The target was the bacterial ribonuclease VapC.

Target sequence: MTLIDTSAWIEFFRKSGNRDIKARVAAYLELGEAAHCGPVQFELLTGAREAEIADIRTALAFSVRLDFPVDCWDRAAQIEKALRGKGVTVPRDDIFVAAAALHHGVALYADDSHFTLMRDKGPFPLLLR

Starting minibinder: QKKGEEKIEALIEKYAAFHKMLEKMLENMLEDDDFTEEEAKEIIEIFARLLKRLAKRFERELEEIIKEEEQ

Co-folded model of the target and the binder:
Amino acid sequence: MTLIDTSAWIEFFRKSGNRDIKARVAAYLELGEAAHCGPVQFELLTGAREAEIADIRTALAFSVRLDFPVDCWDRAAQIEKALRGKGVTVPRDDIFVAAAALHHGVALYADDSHFTLMRDKGPFPLLLR
Amino acid sequence: QKKGEEKIEALIEKYAAFHKMLEKMLENMLEDDDFTEEEAKEIIEIFARLLKRLAKRFERELEEIIKEEEQ
């Protein structure tokens, strides 16, 4: 099971998106190993044009929804506080996605260097693909 | 029996929507002028494998509906 970040979903949907990312996301969907979470859905829907919404909903319906419970909020707060203590700032949306991956004990697939930074400087062992 | 038919119809609609999305994505990718014949073949093969796996998933989910209706 792999939590797919918004950055990789965007490349999957974009007409001129990265071909390797398209192939990897398609493979995760094919194998039934693709997951998403509420923060990812929120980012995709708020960034989408009206014509893109149906495709986003269809693809997410073929991925596993991972819950975002109270413990994910607590973990997200711990991540941000630890990063700030080291002088590191990343977008909060990325922190929410990392917190979900850690809470569910799943790997994270992303096209965003902030996750590498969270793996290297963050307080928890984030597994990146 | 009526409830089973509704589940089957919903399943068909779900898979038809995904198939249509994949067809559209394949068409968009193949319209790219930078594609070689070899790259196009690779993309077609990836989509063919995905569709084959989706057919297997569809069969499994259909069997689950039929099994539930026998209970």

All structures and binding effects described here were predicted by computation, and none was measured.

The first candidate swapped the binder's M to G at position 21, E to D at 31 and L to G at 50. On the target, the methionine had rested against F12, D55, T58 and A59, the glutamate had paired with K15, and the leucine had covered A26. Predicted affinity fell, and no reliable bound arrangement emerged. Glycine offers no side chain and destabilizes helices, so both binder helices may have suffered.

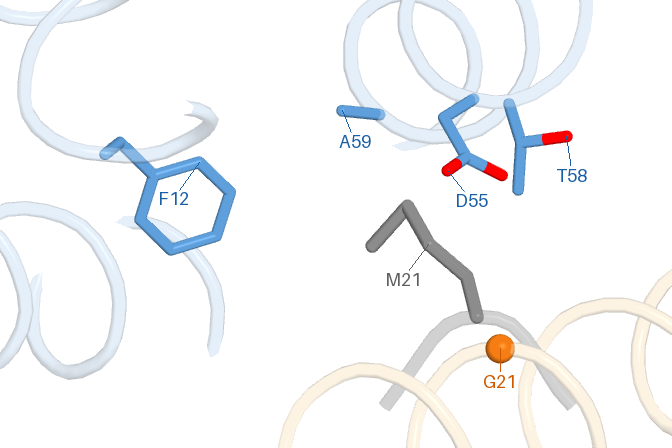
M to G at position 21, overlaid on the earlier pose, with the old residue gray, the new one orange and target F12, D55, T58 and A59 blue. The close-ups each come from a single predicted structure, whose polar contacts are dashed; the description keeps to bonds found in a majority of the models.

The next candidate changed the starting design's Y to I at position 15, N to V at 28 and R to A at 57. These residues had met, respectively, the target's F62, K15 and L29 backbone. The swaps were expected to hurt, and the binder could not be placed with confidence. Losing an aromatic contact and a hydrogen bond donor was a plausible cause.

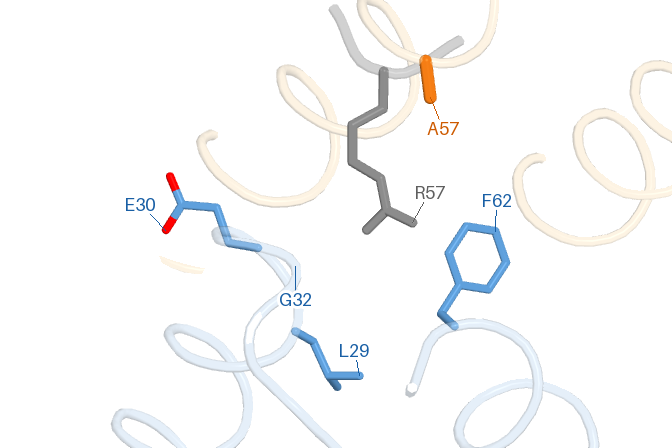
R to A at position 57, overlaid on the earlier pose beside target L29, E30, G32 and F62.

Another candidate altered the first helix: A to Q at position 17, F to W at 18, M to K at 21 and M to W at 25. Binder A17 had grazed target T58, binder F18 had leaned on target L29 and F62, and both methionines had touched target F12. Predicted affinity fell, leaving the pose uncertain. Bulky rings and a new charge may have fitted this largely nonpolar surface poorly.

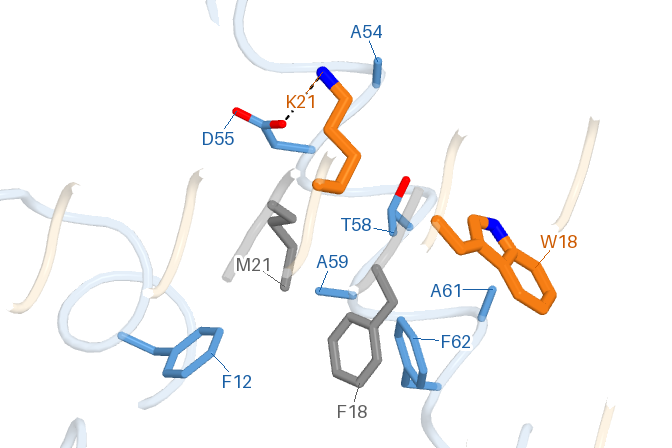
F to W at position 18 and M to K at 21, near target F12, D55, T58 and F62.

M to R at position 21 came with E to M at 31, F to Y at 35 and R to L at 49. The first three sites had contacted the target's F12 patch, K15 and R19, while the fourth had no lasting partner. This combination was expected to hurt and gave no dependable complex. It probably put charge where a nonpolar group was preferred, besides removing a salt bridge.

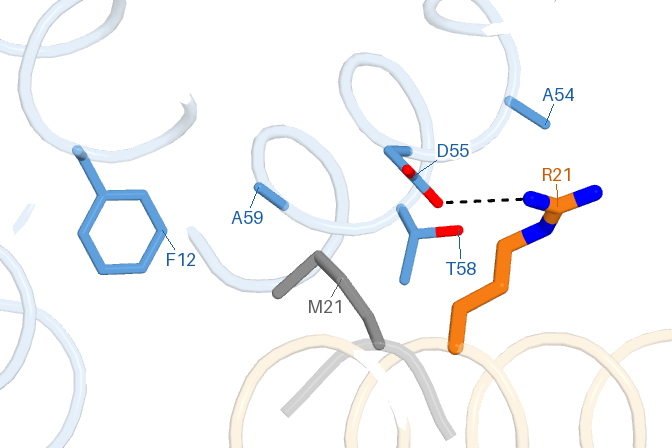
M to R at position 21, among target F12, D55, T58 and A59.

The following candidate swapped K to Q at position 24, M to G at 25 and D to S at 34. The lysine had formed a salt bridge with target D55, the methionine had lain against target F12, and the loop aspartate had brushed target R19. Predicted affinity dropped. No trustworthy pose showed why, although glutamine cannot supply a positive charge and glycine leaves little to pack with.

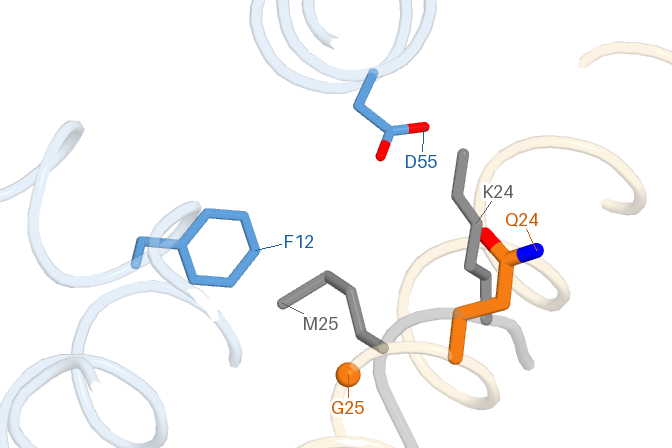
M to G at position 25 and K to Q at 24, with target F12 and D55.

Next came M to R at position 29, D to Y at 32, F to L at 35 and R to Q at 53. The methionine had touched target K22, both loop residues had engaged target R19, and the arginine had paired with target E30. The set was expected to hurt, and its placement was unresolved. Electrostatics offered a likely reason: salt bridge partners were removed, and a positive charge arrived beside a basic patch.

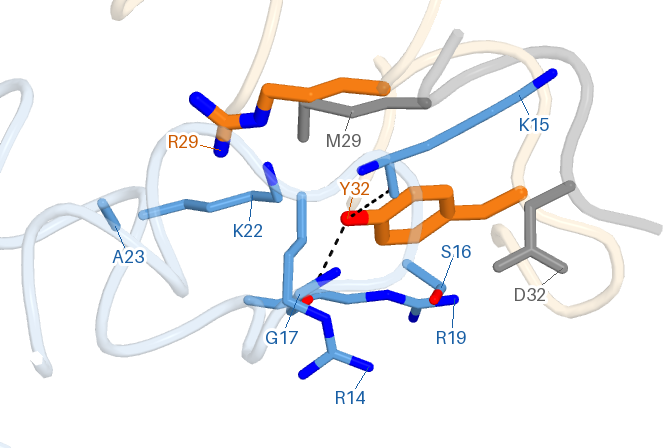
D to Y at position 32 and M to R at 29, near target K15, R19 and K22.

A further candidate combined F to Y at position 18, M to R at 29 and R to P at 57. On the target, the phenylalanine had contacted L29 and F62, the methionine K22, and the arginine the L29 backbone. Predicted affinity fell, with no convincing pose, so the starting design remained the best design so far. Proline may have disrupted the second helix, and the new arginine may have repelled target K22.

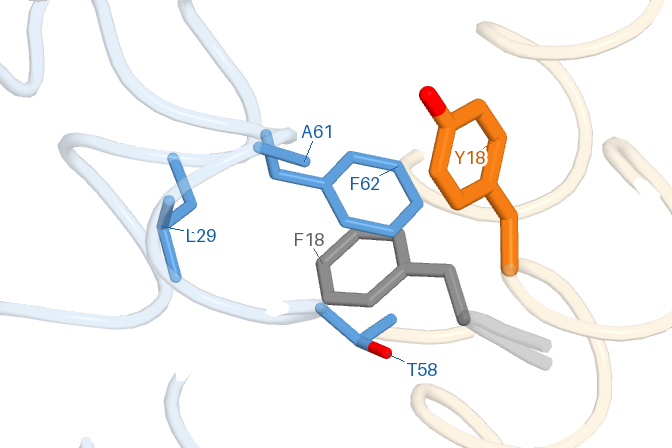
F to Y at position 18, beside target L29, T58, A61 and F62.

K to R at position 24 was then joined by M to I at 29 and L to I at 50. The old side chains had met target D55, K22 and A26, respectively. Predicted affinity rose sharply, and this became the best design so far. Binder R24 kept the salt bridge, I29 reached target R19 as well as K22, and binder I50 spread across target A26, A27 and E30. Elsewhere, binder K14, M25 and F47 gained contacts with target A61, K22 and A23, respectively. Changing shape while conserving charge and hydrophobicity apparently seated the helices more closely, though no single swap could be credited.

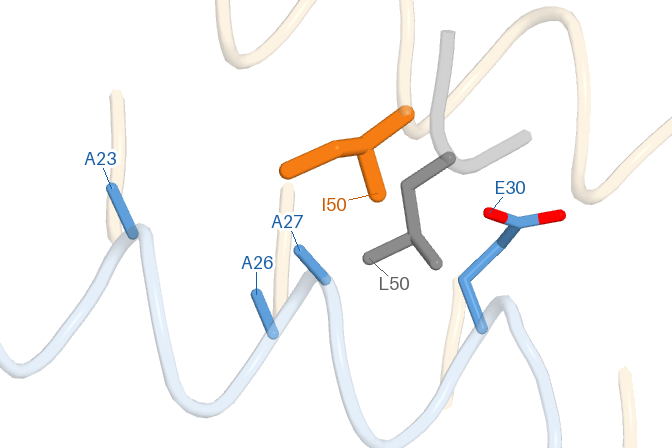
L to I at position 50, facing target A23, A26, A27 and E30.

On that background, a candidate swapped M to L at position 21, N to D at 28 and F to V at 35. The methionine had touched target F12 and D55, the asparagine target K15, and the phenylalanine target R19. The swaps were expected to help, and all were carried forward. Leucine preserved the methionine's contacts, aspartate added a salt bridge to target K15, and valine only skimmed target R19. Binder E31 also paired with that lysine, and binder A17 settled against target T58. Better charge pairing may have outweighed the reduced loop contact.

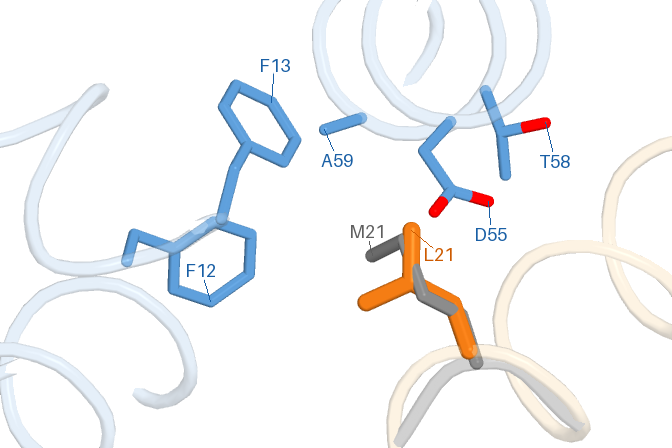
M to L at position 21, with target F12, F13, D55, T58 and A59.

The next swaps were M to T at position 25, D to Q at 28 and E to A at 31. The methionine had lain against target F12 and K22, and both acids had paired with target K15. Predicted affinity fell. Threonine kept the same neighbors, and glutamine still touched target K15 while hydrogen bonding to K22, but alanine made no lasting contact. The lysine's lost salt bridges probably mattered more than the gains elsewhere, which included one between binder D32 and target R19.

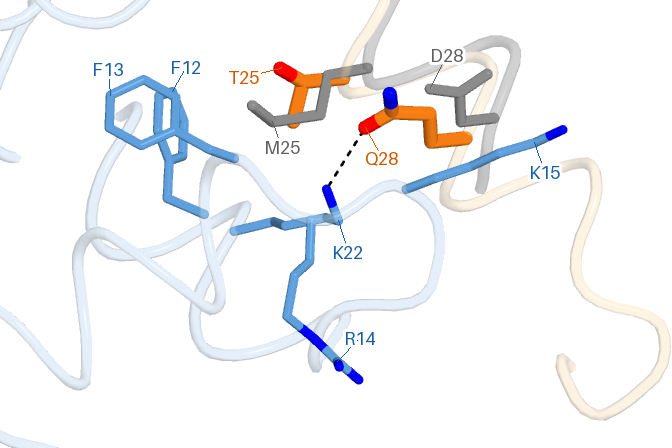
D to Q at position 28 and M to T at 25, near target F12, K15 and K22.

Y to T at position 15 accompanied F to L at 18 and E to R at 45. Both rings had rested on target F62, the phenylalanine also reaching target L29 and T58, while the glutamate had no regular partner. A large fall in predicted affinity followed. Threonine lost touch with the target, leucine retained only target F62, and the arginine stayed unengaged. The second helix also lost packing against target A23, A27 and E30. Shrinking both rings together may have loosened this end of the interface.

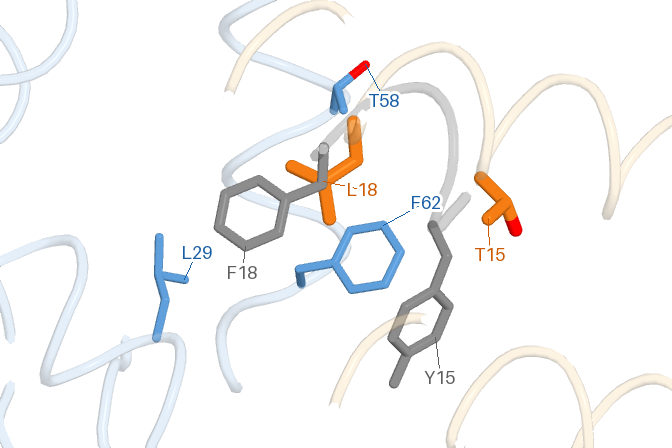
F to L at position 18 and Y to T at 15, with target L29, T58 and F62.

Another candidate carried Y to T at position 15, H to M at 19, M to I at 25 and R to K at 53. On the target, the tyrosine had met F62, the methionine F12 and K22, and the arginine E30; the histidine had no persistent contact. These swaps were expected to hurt greatly. Isoleucine kept the methionine's partners and position 19 stayed free, but threonine no longer reached target F62, and lysine touched target E30 without a salt bridge. Those losses seemed the likeliest causes, alongside lost packing at target A23, T58 and A61.

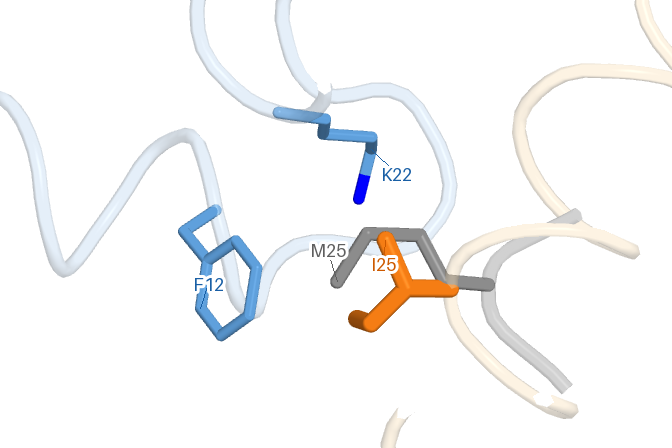
M to I at position 25, beside target F12 and K22.

L to I at position 22 was tried with E to R at 31 and F to Y at 47. The leucine had grazed target F12 and A26, the glutamate had paired with target K15, and the phenylalanine had covered target A23. Predicted affinity declined. Isoleucine remained marginal, tyrosine only brushed target K22, A23 and A26, and arginine found no steady partner. Binder D28 also lost its salt bridge to target K15. Reversing a charge near that lysine, or adding a hydroxyl near the alanines, could have been responsible.

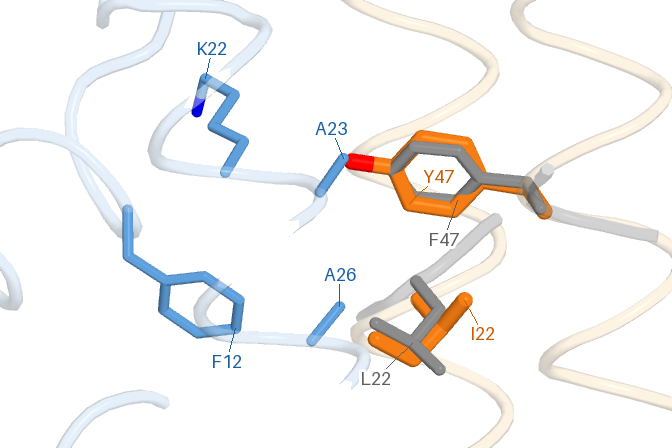
F to Y at position 47 and L to I at 22, near target F12, K22, A23 and A26.

The following candidate swapped M to L at position 25, R to K at 53 and L to Y at 54. The methionine had contacted target F12 and K22, and the other two target E30. Predicted affinity fell steeply. The new leucine kept the methionine's partners. Lysine hydrogen bonded to the target backbone at E30 and L31, and tyrosine did so at L29 and F62. However, the salt bridge to target E30 vanished, as did packing by binder K14, F18 and F47 against target A61, L29 and A23. The added hydrogen bonds apparently did not compensate.

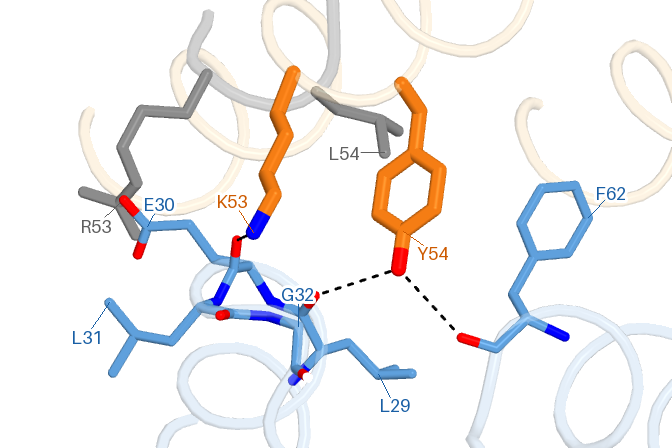
R to K at position 53 and L to Y at 54, with target L29, E30, L31 and F62.

Within the second helix, E to R at position 45 joined I to T at 46 and R to K at 53. The glutamate had been unengaged, the isoleucine had skimmed target A23, and the arginine had paired with target E30. This candidate was expected to hurt substantially. Contacts at positions 45 and 46 were unchanged, while lysine again touched target E30 without a salt bridge. The recurring pattern suggested that arginine's reach and broad charged group suited this site, although the swap was never tested alone.

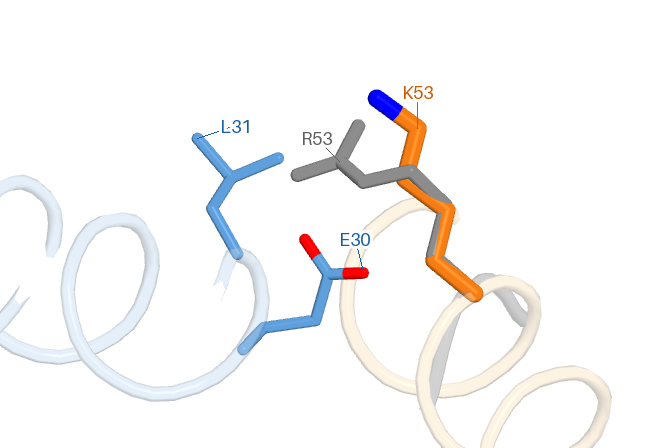
R to K at position 53, beside target E30 and L31.

Next came K to A at position 14, Y to E at 15, R to Q at 24 and R to L at 53. The lysine had lain against target A61 and F62, the tyrosine against that same ring, and the arginines had paired with target D55 and E30. Predicted affinity fell heavily, and no reliable pose remained. Stripping away packing groups and salt bridges together probably left too little to orient the binder.

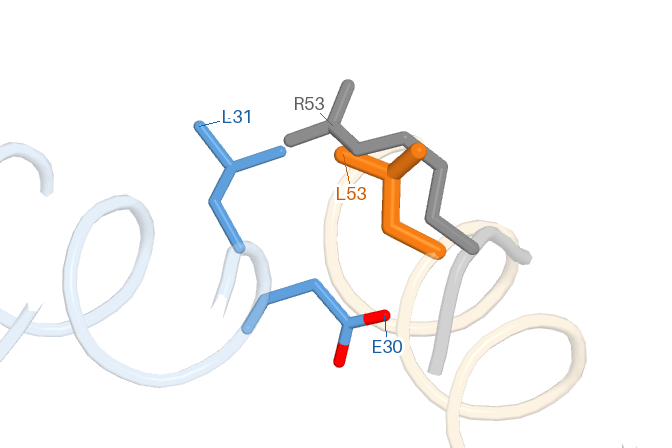
R to L at position 53, with target E30 and L31.

A candidate then swapped F to L at position 18, M to I at 25, D to N at 32 and I to S at 43. On the target, the phenylalanine had touched L29, T58 and F62, and the methionine F12 and K22, while the other two had grazed R19. Predicted affinity rose, and the swaps were kept. Leucine retained target T58 and F62, isoleucine preserved the methionine's partners, and asparagine and serine merely brushed target S16 and R19. Binder L21 gained target F13 and A59, and binder L22 closed onto target F12, suggesting a snugger first helix. The swaps at 18 and 25 had each appeared in an unfavorable candidate that also lacked binder Y15, so their effects could not be separated from their companions'.

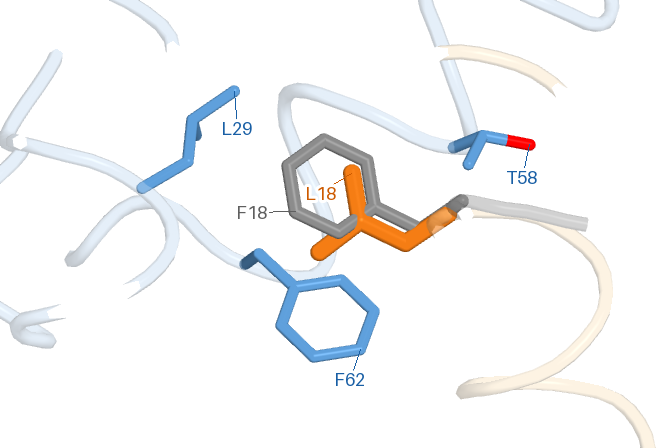
F to L at position 18, beside target L29, T58 and F62.

That candidate was the best overall, with predicted affinity far above the starting design's and a confidently modelled interface.

Final sequence: QKKGEEKIEALIEKYAALHKLLERILEDILENDDVTEEEAKESIEIFARILKRLAKRFERELEEIIKEEEQ

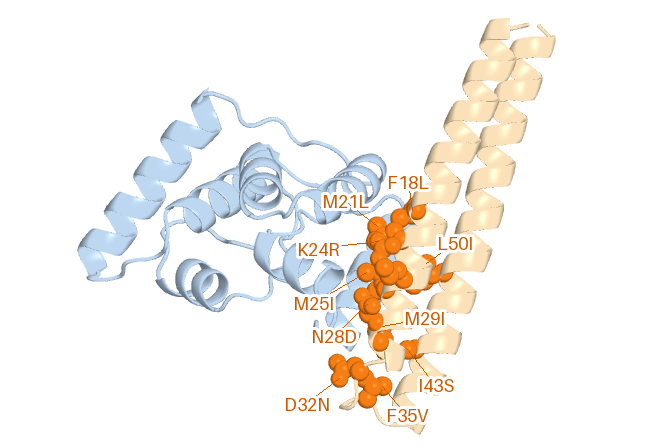
The whole final complex, with the target pale blue, the binder pale orange and side chains that differ from the start as orange spheres.

The predictions favored a nonpolar center flanked by matched charges. In the center, binder L21, L22 and I25 gathered around target F12, while binder Y15 and L18, supported by K14, covered target F62. Leucine sufficed at position 18, but every candidate that replaced the tyrosine at 15 lost predicted affinity. On the second helix, hydrophobic F47 and I50 covered the target's small A23, A26 and A27.

Around this center, the predictions favored arginines at binder positions 24 and 53 for target D55 and E30, and another at 57 to hydrogen bond with the target backbone. Acids suited binder positions 28 and 31, facing target K15, and 39 and 42, facing target R19, while nonpolar binder I29 lay against target R19 and K22. Because swaps always came in groups, the cautions remained inferences: the predictions disfavored glycine or proline in the helices, positive charge at binder positions 21, 29 or 31, loss of the acids near target K15, and replacement of binder R53, even by lysine.